# Fitting a minibinder to a Faecalibaculum phosphoesterase

A tyrosine sits on a helix of this phosphoesterase from Faecalibaculum, next door to a phenylalanine, in a site that mixes greasy and polar side chains. The starting design, a 75-residue minibinder, met that site with three strands and their neighboring loops.

Target: MHFIIAGDSHGYTERLDELKQIPADGYIFTGDLTDDPARISGWSAVAGNNDQYFGIKLPPMTIVDAGDHKILVMHGHQFPAGQRHRRLATLAKKFGCDIAVYGHSHVPVIDEEDGVLILNPGSVYRSRDGKGTSYMILDTGGHIPRAEIIRKKFAS

Starting binder: MTAFELIAEAAGDDEEAKEKIREVYEELQKSGKKPPAAVFDFKDEKTGRWYPAILYFDKNGNLTEVELYPFNPFQ

Computed backbone of the complex, before any changes:
Amino acid sequence: MHFIIAGDSHGYTERLDELKQIPADGYIFTGDLTDDPARISGWSAVAGNNDQYFGIKLPPMTIVDAGDHKILVMHGHQFPAGQRHRRLATLAKKFGCDIAVYGHSHVPVIDEEDGVLILNPGSVYRSRDGKGTSYMILDTGGHIPRAEIIRKKFAS
Amino acid sequence: MTAFELIAEAAGDDEEAKEKIREVYEELQKSGKKPPAAVFDFKDEKTGRWYPAILYFDKNGNLTEVELYPFNPFQ
């Protein structure tokens, strides 16, 4: 399966509309929408810390079926930064997931922890690594999932 | 360590957080569901702190760990 993964849009929801034009089998949103969740009804989405603050109704965690793979989705603010990848991997394994996707940091990441692929698409609003806004593509069609970070300047 | 002791240790001095975590735990026990973890968030209205909380369970449904990380969403 082929996925578009994005996060931390912080009210720049039209940038998610741009990404939705890319053909994919699924669309995953890692949190901090700060907008009407109806705008992203075609996405598998979770709440970020800012969504909770503003009372936006999205789940704190979701699981996405990806053929022979399963994806845990959380924003990641629930874990301290120094423990985040280890805690995400532990939780993913408890739910039978081999992929965990998070956000919050505004820095895209591809890592592996304890046999779990750990992914962060960065932010479509503002990067914190000085390399520009980003999203991620994920291919789950093989025995080993493959992810790619895409740096993109949005029209909006 | 009992479930209540784990909750109290995680909540520390925040009695409202302790109560809210305990309520979630008790509702899960009444439901008969045995998830490997429960993730939820709440605001302590008295302190203004937000509390993402995760309850971890063993295969028998016993609470084994409580994680709590209060944060300011604007920092």
């Amino acid at each position: 399966m082929h996925f578009i993964i994005a996060g931390d849009s912080h009210g720049y929801t039209e940038r998610l509309d741009e990404l939705k034009q890319i053909p994919a089998d699924g669309y995953i949103f890692t949190g901090d929408l700060t907008d009407d969740p109806a705008r992203i009804s075609g996405w598998s989405a979770v709440a970020g810390n800012n969504d909770q603050y503003f009372g936006i109704k999205l789940p704190p965690m979701t699981i996405v079926d990806a053929g022979d793979h399963k994806i845990l989705v959380m924003h990641g603010h629930q874990f301290p930064a120094g423990q985040r990848h280890r805690r995400l991997a532990t939780l993913a394994k408890k739910f039978g997931c081999d992929i965990a996707v998070y956000g919050h940091s505004h820095v895209p990441v591809i890592d592996e922890e304890d046999g779990v692929l750990i992914l962060n698409p960065g932010s479509v609003y503002r990067s914190r690594d000085g390399k520009g806004t980003s999203y991620m593509i994920l291919d789950t069609g093989g025995h080993i999932p493959r992810a790619e970070i895409i740096r993109k300047k949005f029209a909006s | 360590m009992t479930a209540f002791e784990l909750i109290a240790e995680a909540a520390g001095d925040d009695e409202e957080a302790k109560e809210k975590i305990r309520e979630v735990y008790e509702e899960l026990q009444k439901s008969g569901k045995k998830p490997p973890a429960a993730v939820f968030d709440f605001k302590d209205e008295k302190t203004g702190r937000w509390y993402p909380a995760i309850l971890y369970f063993d295969k028998n449904g016993n609470l084994t760990e409580v994680e709590l990380y209060p944060f300011n969403p604007f920092q």

Nothing was measured at the bench: all structures and binding effects here are a model's predictions. Each variant made one or more swaps in the parent, the best binder up to that point, and was compared with it.

## Variant 1: P36D, F40M, E67D

The binder's P36 rested on the target's K94 and F95, F40 grazed target P60, and E67 formed a salt bridge with target R87. Computed binding went down, and no reliable pose emerged. A charge beside an aromatic ring or a shortened reach toward the arginine could each be responsible.

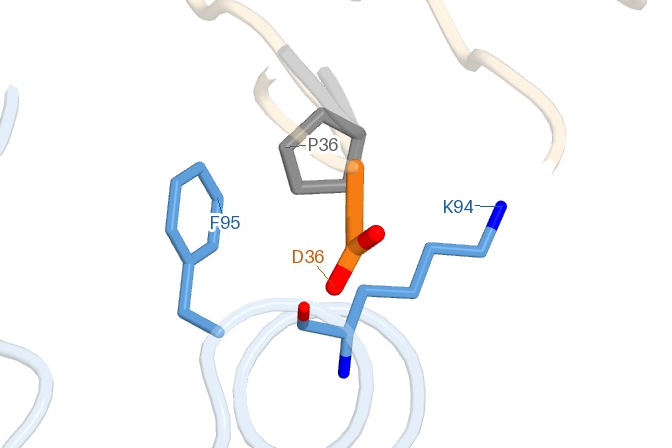
P36D beside target K94 and F95, with the old side chain gray, the new one orange and target residues blue. The close-ups each come from a single predicted structure, whose polar contacts are dashed; a bond that most other predictions lack is treated as absent in the text.

## Variant 2: I54V

I54, on the binder's second strand, lay against the target's F79. Predicted binding was essentially unchanged, and the parent stayed. Valine still reached F79, so isoleucine's extra carbon seems dispensable.

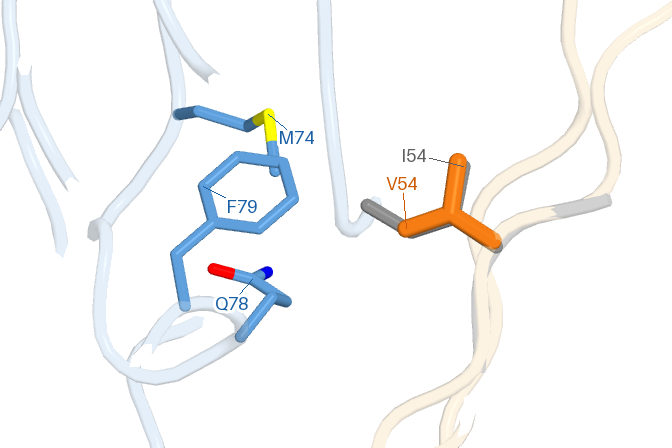
I54V with target M74, Q78 and F79.

## Variant 3: K30A, F74L

K30, in the binder's second helix, had no lasting target contact, while F74, in the last loop, touched target Y53. The pair was predicted to improve binding and was carried forward. A30 remained off the interface, but L74 met both Y53 and F54 of the target. Flexible leucine may fit those rings better, though neither swap was tried alone.

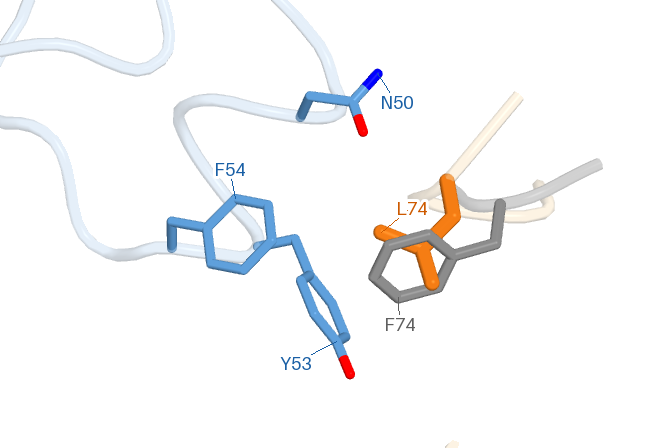
F74L with target N50, Y53 and F54.

## Variant 4: V39Y

V39, on the first strand, nestled among the target's P60, M61 and M74. This variant was expected to be a much weaker binder, and it had no dependable pose. Tyrosine is probably too large for that hydrophobic niche.

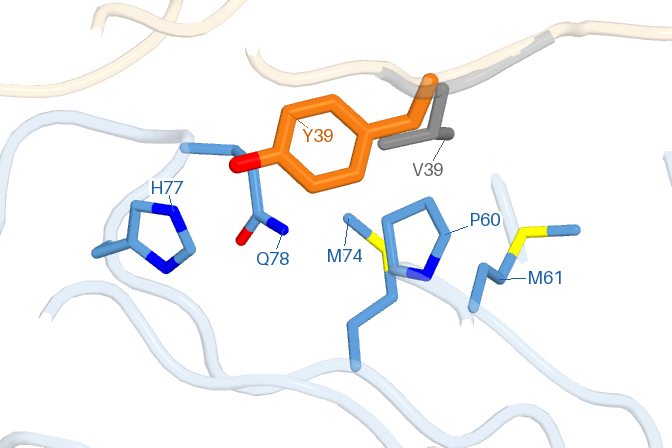
V39Y laid onto the parent's pose, with target P60, M61 and M74.

## Variant 5: P73L

The binder's P73 leaned on target Y53 and made a backbone hydrogen bond to target N49. Leucine was computed to be unfavorable. It held no stable contact, L74 let go of target Y53 and F54, and E67 lost its contact with target F79. Proline's rigid ring likely keeps this loop in position.

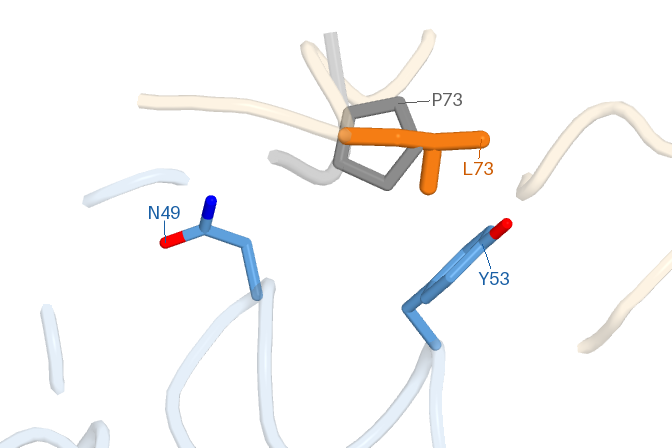
P73L with target N49 and Y53.

## Variant 6: P36W, I54S, P73F

These swaps replaced two loop prolines, one on target K94 and F95 and the other on target N49 and Y53, plus the isoleucine on target F79. Computed binding fell sharply, with no convincing pose. Looser loops and a polar serine facing an aromatic ring are both plausible causes.

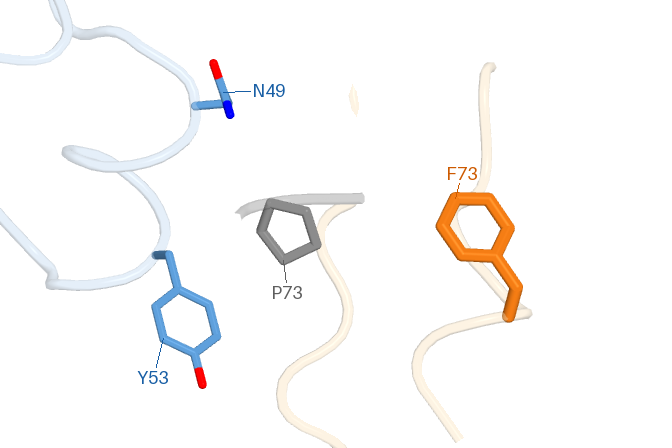
P73F laid onto the parent's pose, with target N49 and Y53.

## Variant 7: P36V, D41H

P36 sat on target K94 and F95, while D41, on the first strand, touched target Q52 and hydrogen-bonded to target H77. Together the swaps were predicted to impair binding severely. The pose was uncertain. Histidine may be a poor substitute for a compact, charged hydrogen-bond acceptor, but the missing proline could also matter.

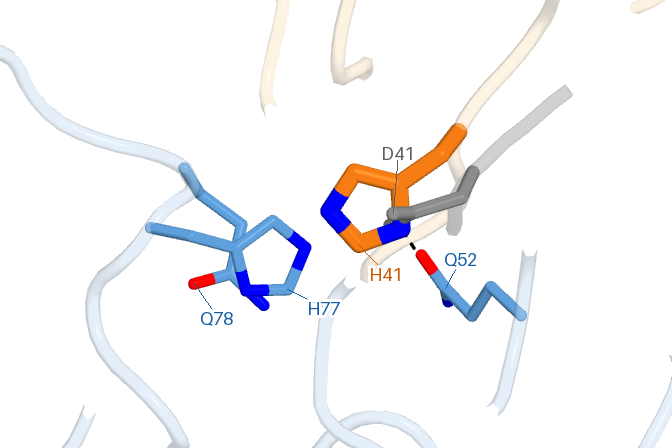
D41H with target Q52, H77 and Q78.

## Variant 8: P36A

Here the proline on target K94 and F95 was changed by itself. Computed binding dropped, and the binder could not be placed with confidence. Alanine is unlikely to clash, which suggests that proline contributes something, whether its ring surface or its stiff backbone.

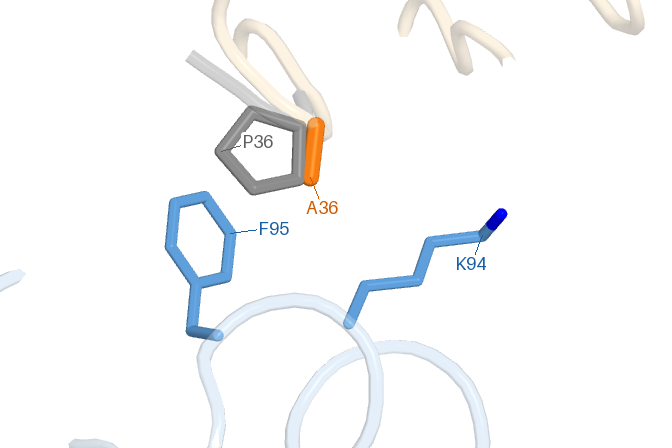
P36A with target K94 and F95.

## Variant 9: A37F, F71V, P73A

A37 touched the target's F95, F71 lay on target N49 and H77, and P73 met target N49 and Y53. The trio was computed to be strongly unfavorable and gave no trustworthy pose. It may have crowded the first strand while stripping packing from the last loop.

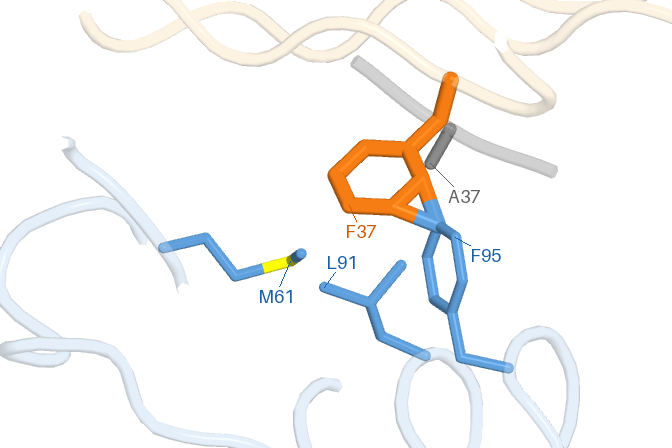
A37F with target M61, L91 and F95.

## Variant 10: P36I, N72V

P36 covered target K94 and F95, whereas N72 only brushed target N49. The result was expected to be a far weaker binder, with no settled pose. Branched side chains may suit neither loop, and their effects cannot be separated here.

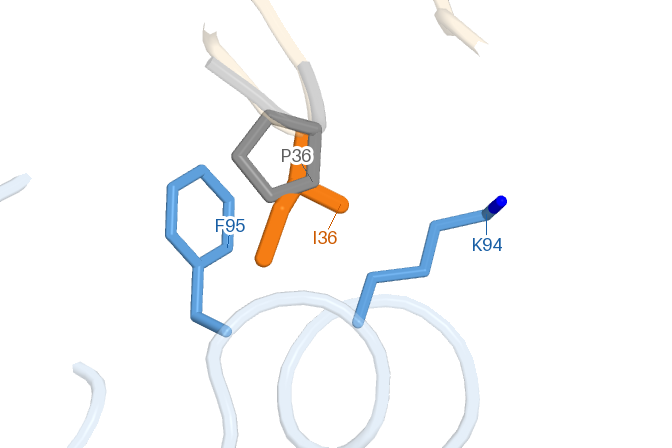
P36I laid onto the parent's pose, with target K94 and F95.

## Variant 11: V39F, E67R

V39 filled the niche at target P60, M61 and M74, and E67 touched target F79 while pairing with target R87. Computed binding went down steeply, and no clear pose remained. Phenylalanine probably overfills the niche, and arginine would put like charges face to face.

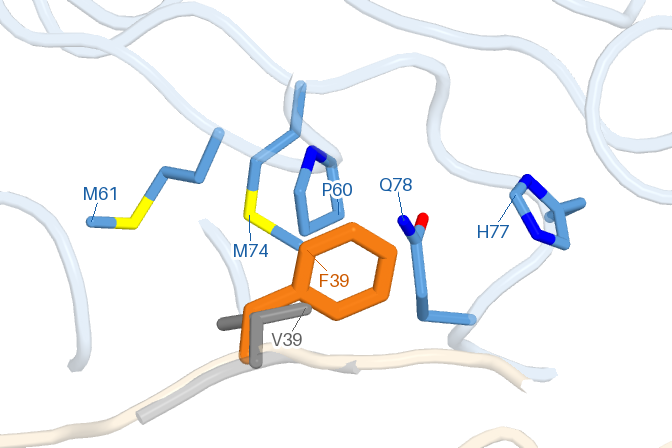
V39F laid onto the parent's pose, with target P60, M61 and M74.

## Variant 12: A37Y

The methyl group of binder A37 rested against target F95. Tyrosine was predicted to impair binding badly, leaving the pose unresolved. As a lone swap, it strengthens the inference that this position has no room for an aromatic ring.

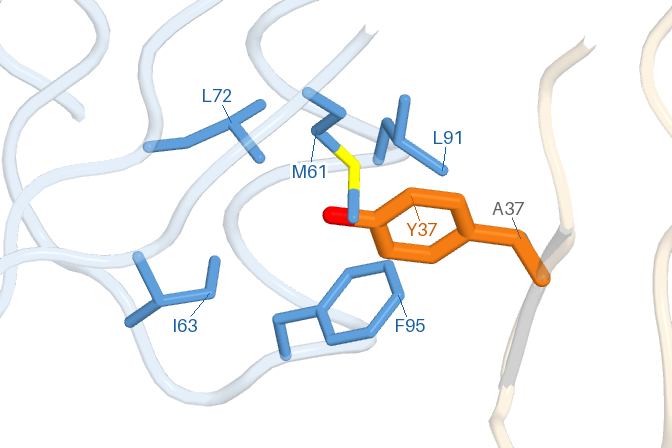
A37Y laid onto the parent's pose, with target M61, L91 and F95.

## Variant 13: F71E

The ring of binder F71 lay across the target's N49 and H77. Glutamate was computed to be unfavorable, and no firm pose was found. Although both partners are polar, they seem to prefer a broad, flat neighbor to a charge.

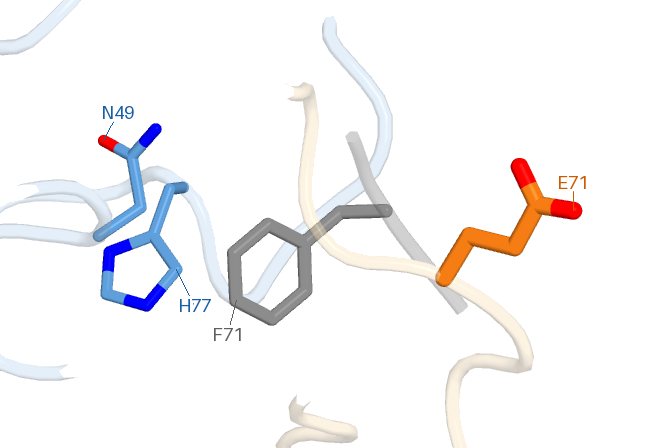
F71E with target N49 and H77.

## Variant 14: A38V, D44V, N72D

A38 and D44, both on the first strand, had no regular target contact, and N72 just skimmed target N49. Computed binding rose substantially, making this the new parent. None of the new residues touched the target consistently, so contacts do not explain the gain. Valine favors strands and might steady the binder's sheet, but no single swap can take the credit.

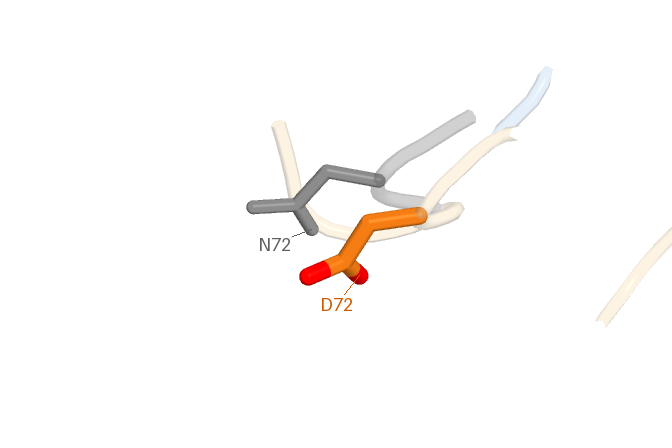
N72D, with no target residue near enough to draw.

## Variant 15: P36W, F40I, P52L

P36 lay on target K94 and F95, F40 grazed target P60, and P52, on the second strand, pressed on target H77 and Q78. The combination was computed to be highly unfavorable.

W36 kept proline's partners, I40 had none, and L52 met target P60 and Q78 in a shifted pose. Binder D41 traded target Q52 for P60, and V39 lost target P60 and M74. Binder I54 gained target L91 and E65 gained a salt bridge to target K94, evidently without compensating. Added bulk may have pushed the sheet out of place.

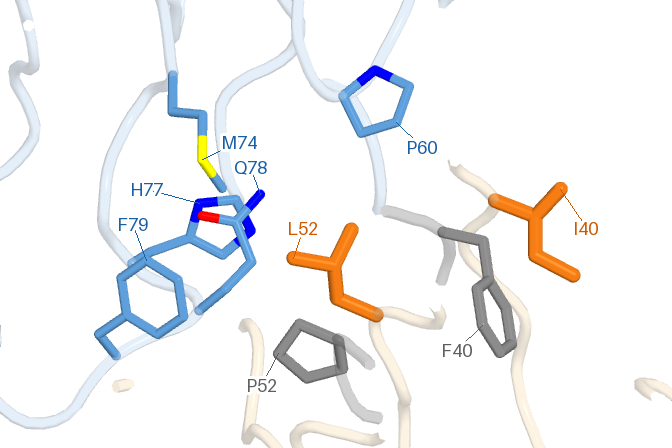
P52L and F40I with target P60, H77 and Q78.

## Variant 16: V39A, F57N, E65M

V39 occupied its niche by target P60, M61 and M74, F57 made a backbone hydrogen bond to target K94, and E65 formed a salt bridge with target R87. A much weaker binder was expected from this set, and its pose was unreliable. Alanine may underfill the niche, while methionine cannot keep the charge pair.

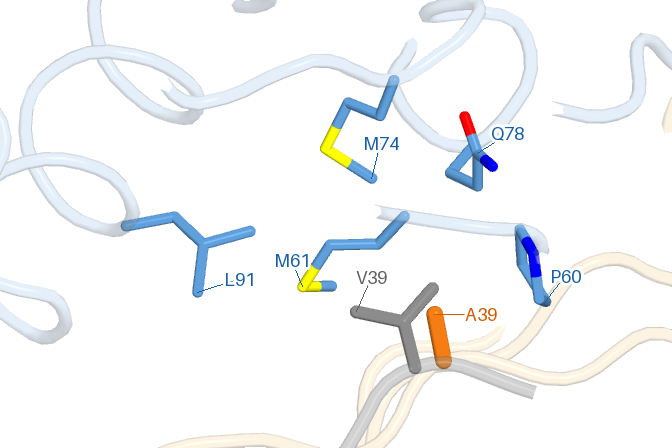
V39A with target P60, M61 and M74.

## Variant 17: P52S

The binder's P52 sat against target H77 and Q78. Serine was predicted to improve binding greatly and joined the parent. It touched only Q78, but the last loop gained backbone hydrogen bonds, from D72 to target N49 and from P73 to target N50. Meanwhile, V39 lost target P60 and M61, and E67 lost target F79. Proline disrupts strand hydrogen bonding, so a small replacement may have let the sheet relax and the loop settle.

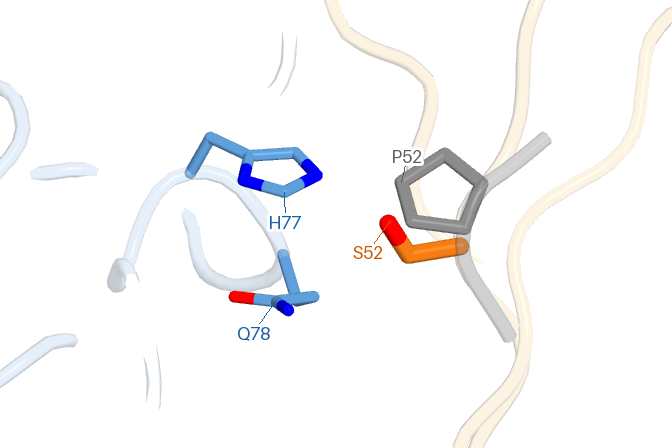
P52S with target H77 and Q78.

## Variant 18: F71E, P73I

F71 covered target N49 and H77, while P73 lay on target Y53 and made backbone hydrogen bonds to target N49 and N50. Computed binding went down by a wide margin. E71 did hydrogen-bond to target Q52, Y53 and H77, but I73 scarcely reached target N49, D72 lost its bond there, and L74 left target F54. The new polar contacts apparently could not offset a displaced loop.

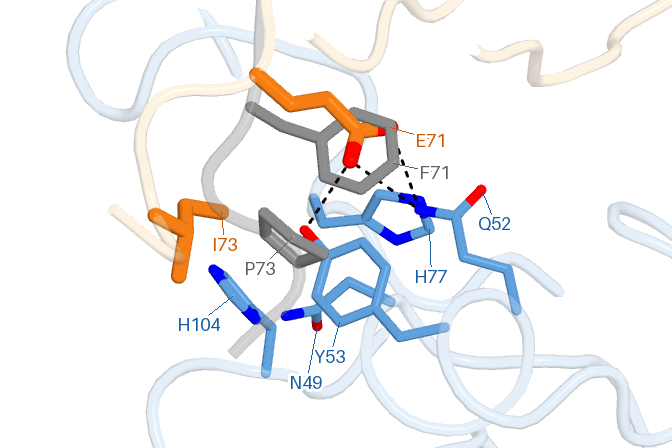
F71E and P73I with target N49, Q52, Y53 and H77.

## What this target wants

The best design was variant 17, carrying K30A, A38V, D44V, P52S, N72D and F74L. It was expected to be a far stronger binder than the start, and its interface was modelled with confidence.

Final binder: MTAFELIAEAAGDDEEAKEKIREVYEELQASGKKPPAVVFDFKVEKTGRWYSAILYFDKNGNLTEVELYPFDPLQ

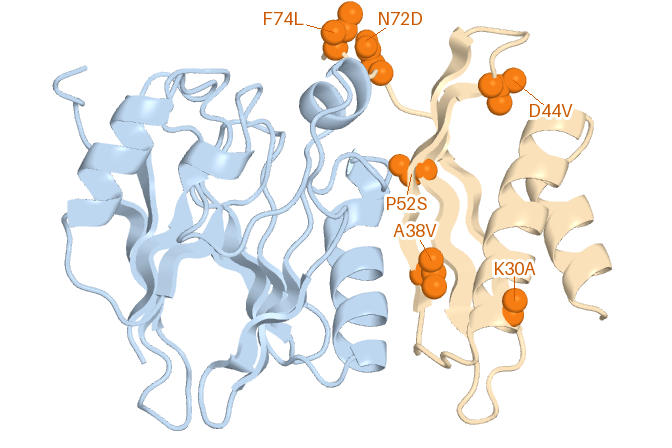
The final complex, with the target pale blue, the binder pale orange and side chains that differ from the start as orange spheres.

The predictions favor compact binder residues along the target's hydrophobic patch: proline at 36 and alanine at 37 against target F95, valine at 39 against target M74, and isoleucine or valine at 54 against target F79. At 52, beside target Q78, they favor small serine over proline. In the last loop, they favor phenylalanine at 71 on target H77, proline at 73 by target N49 and N50, and, less certainly, leucine at 74 on target Y53 and F54.

The modelled interface also keeps acids at 41, facing target H77, and at 65 and 67, facing target R87, though these were only swapped alongside other changes. Binder W50, Y56 and Y69 add aromatic packing but were never varied. The predictions argue against aromatic rings at 37 or 39, glutamate at 71, and replacing the prolines at 36 and 73, even where a new side chain makes contacts of its own.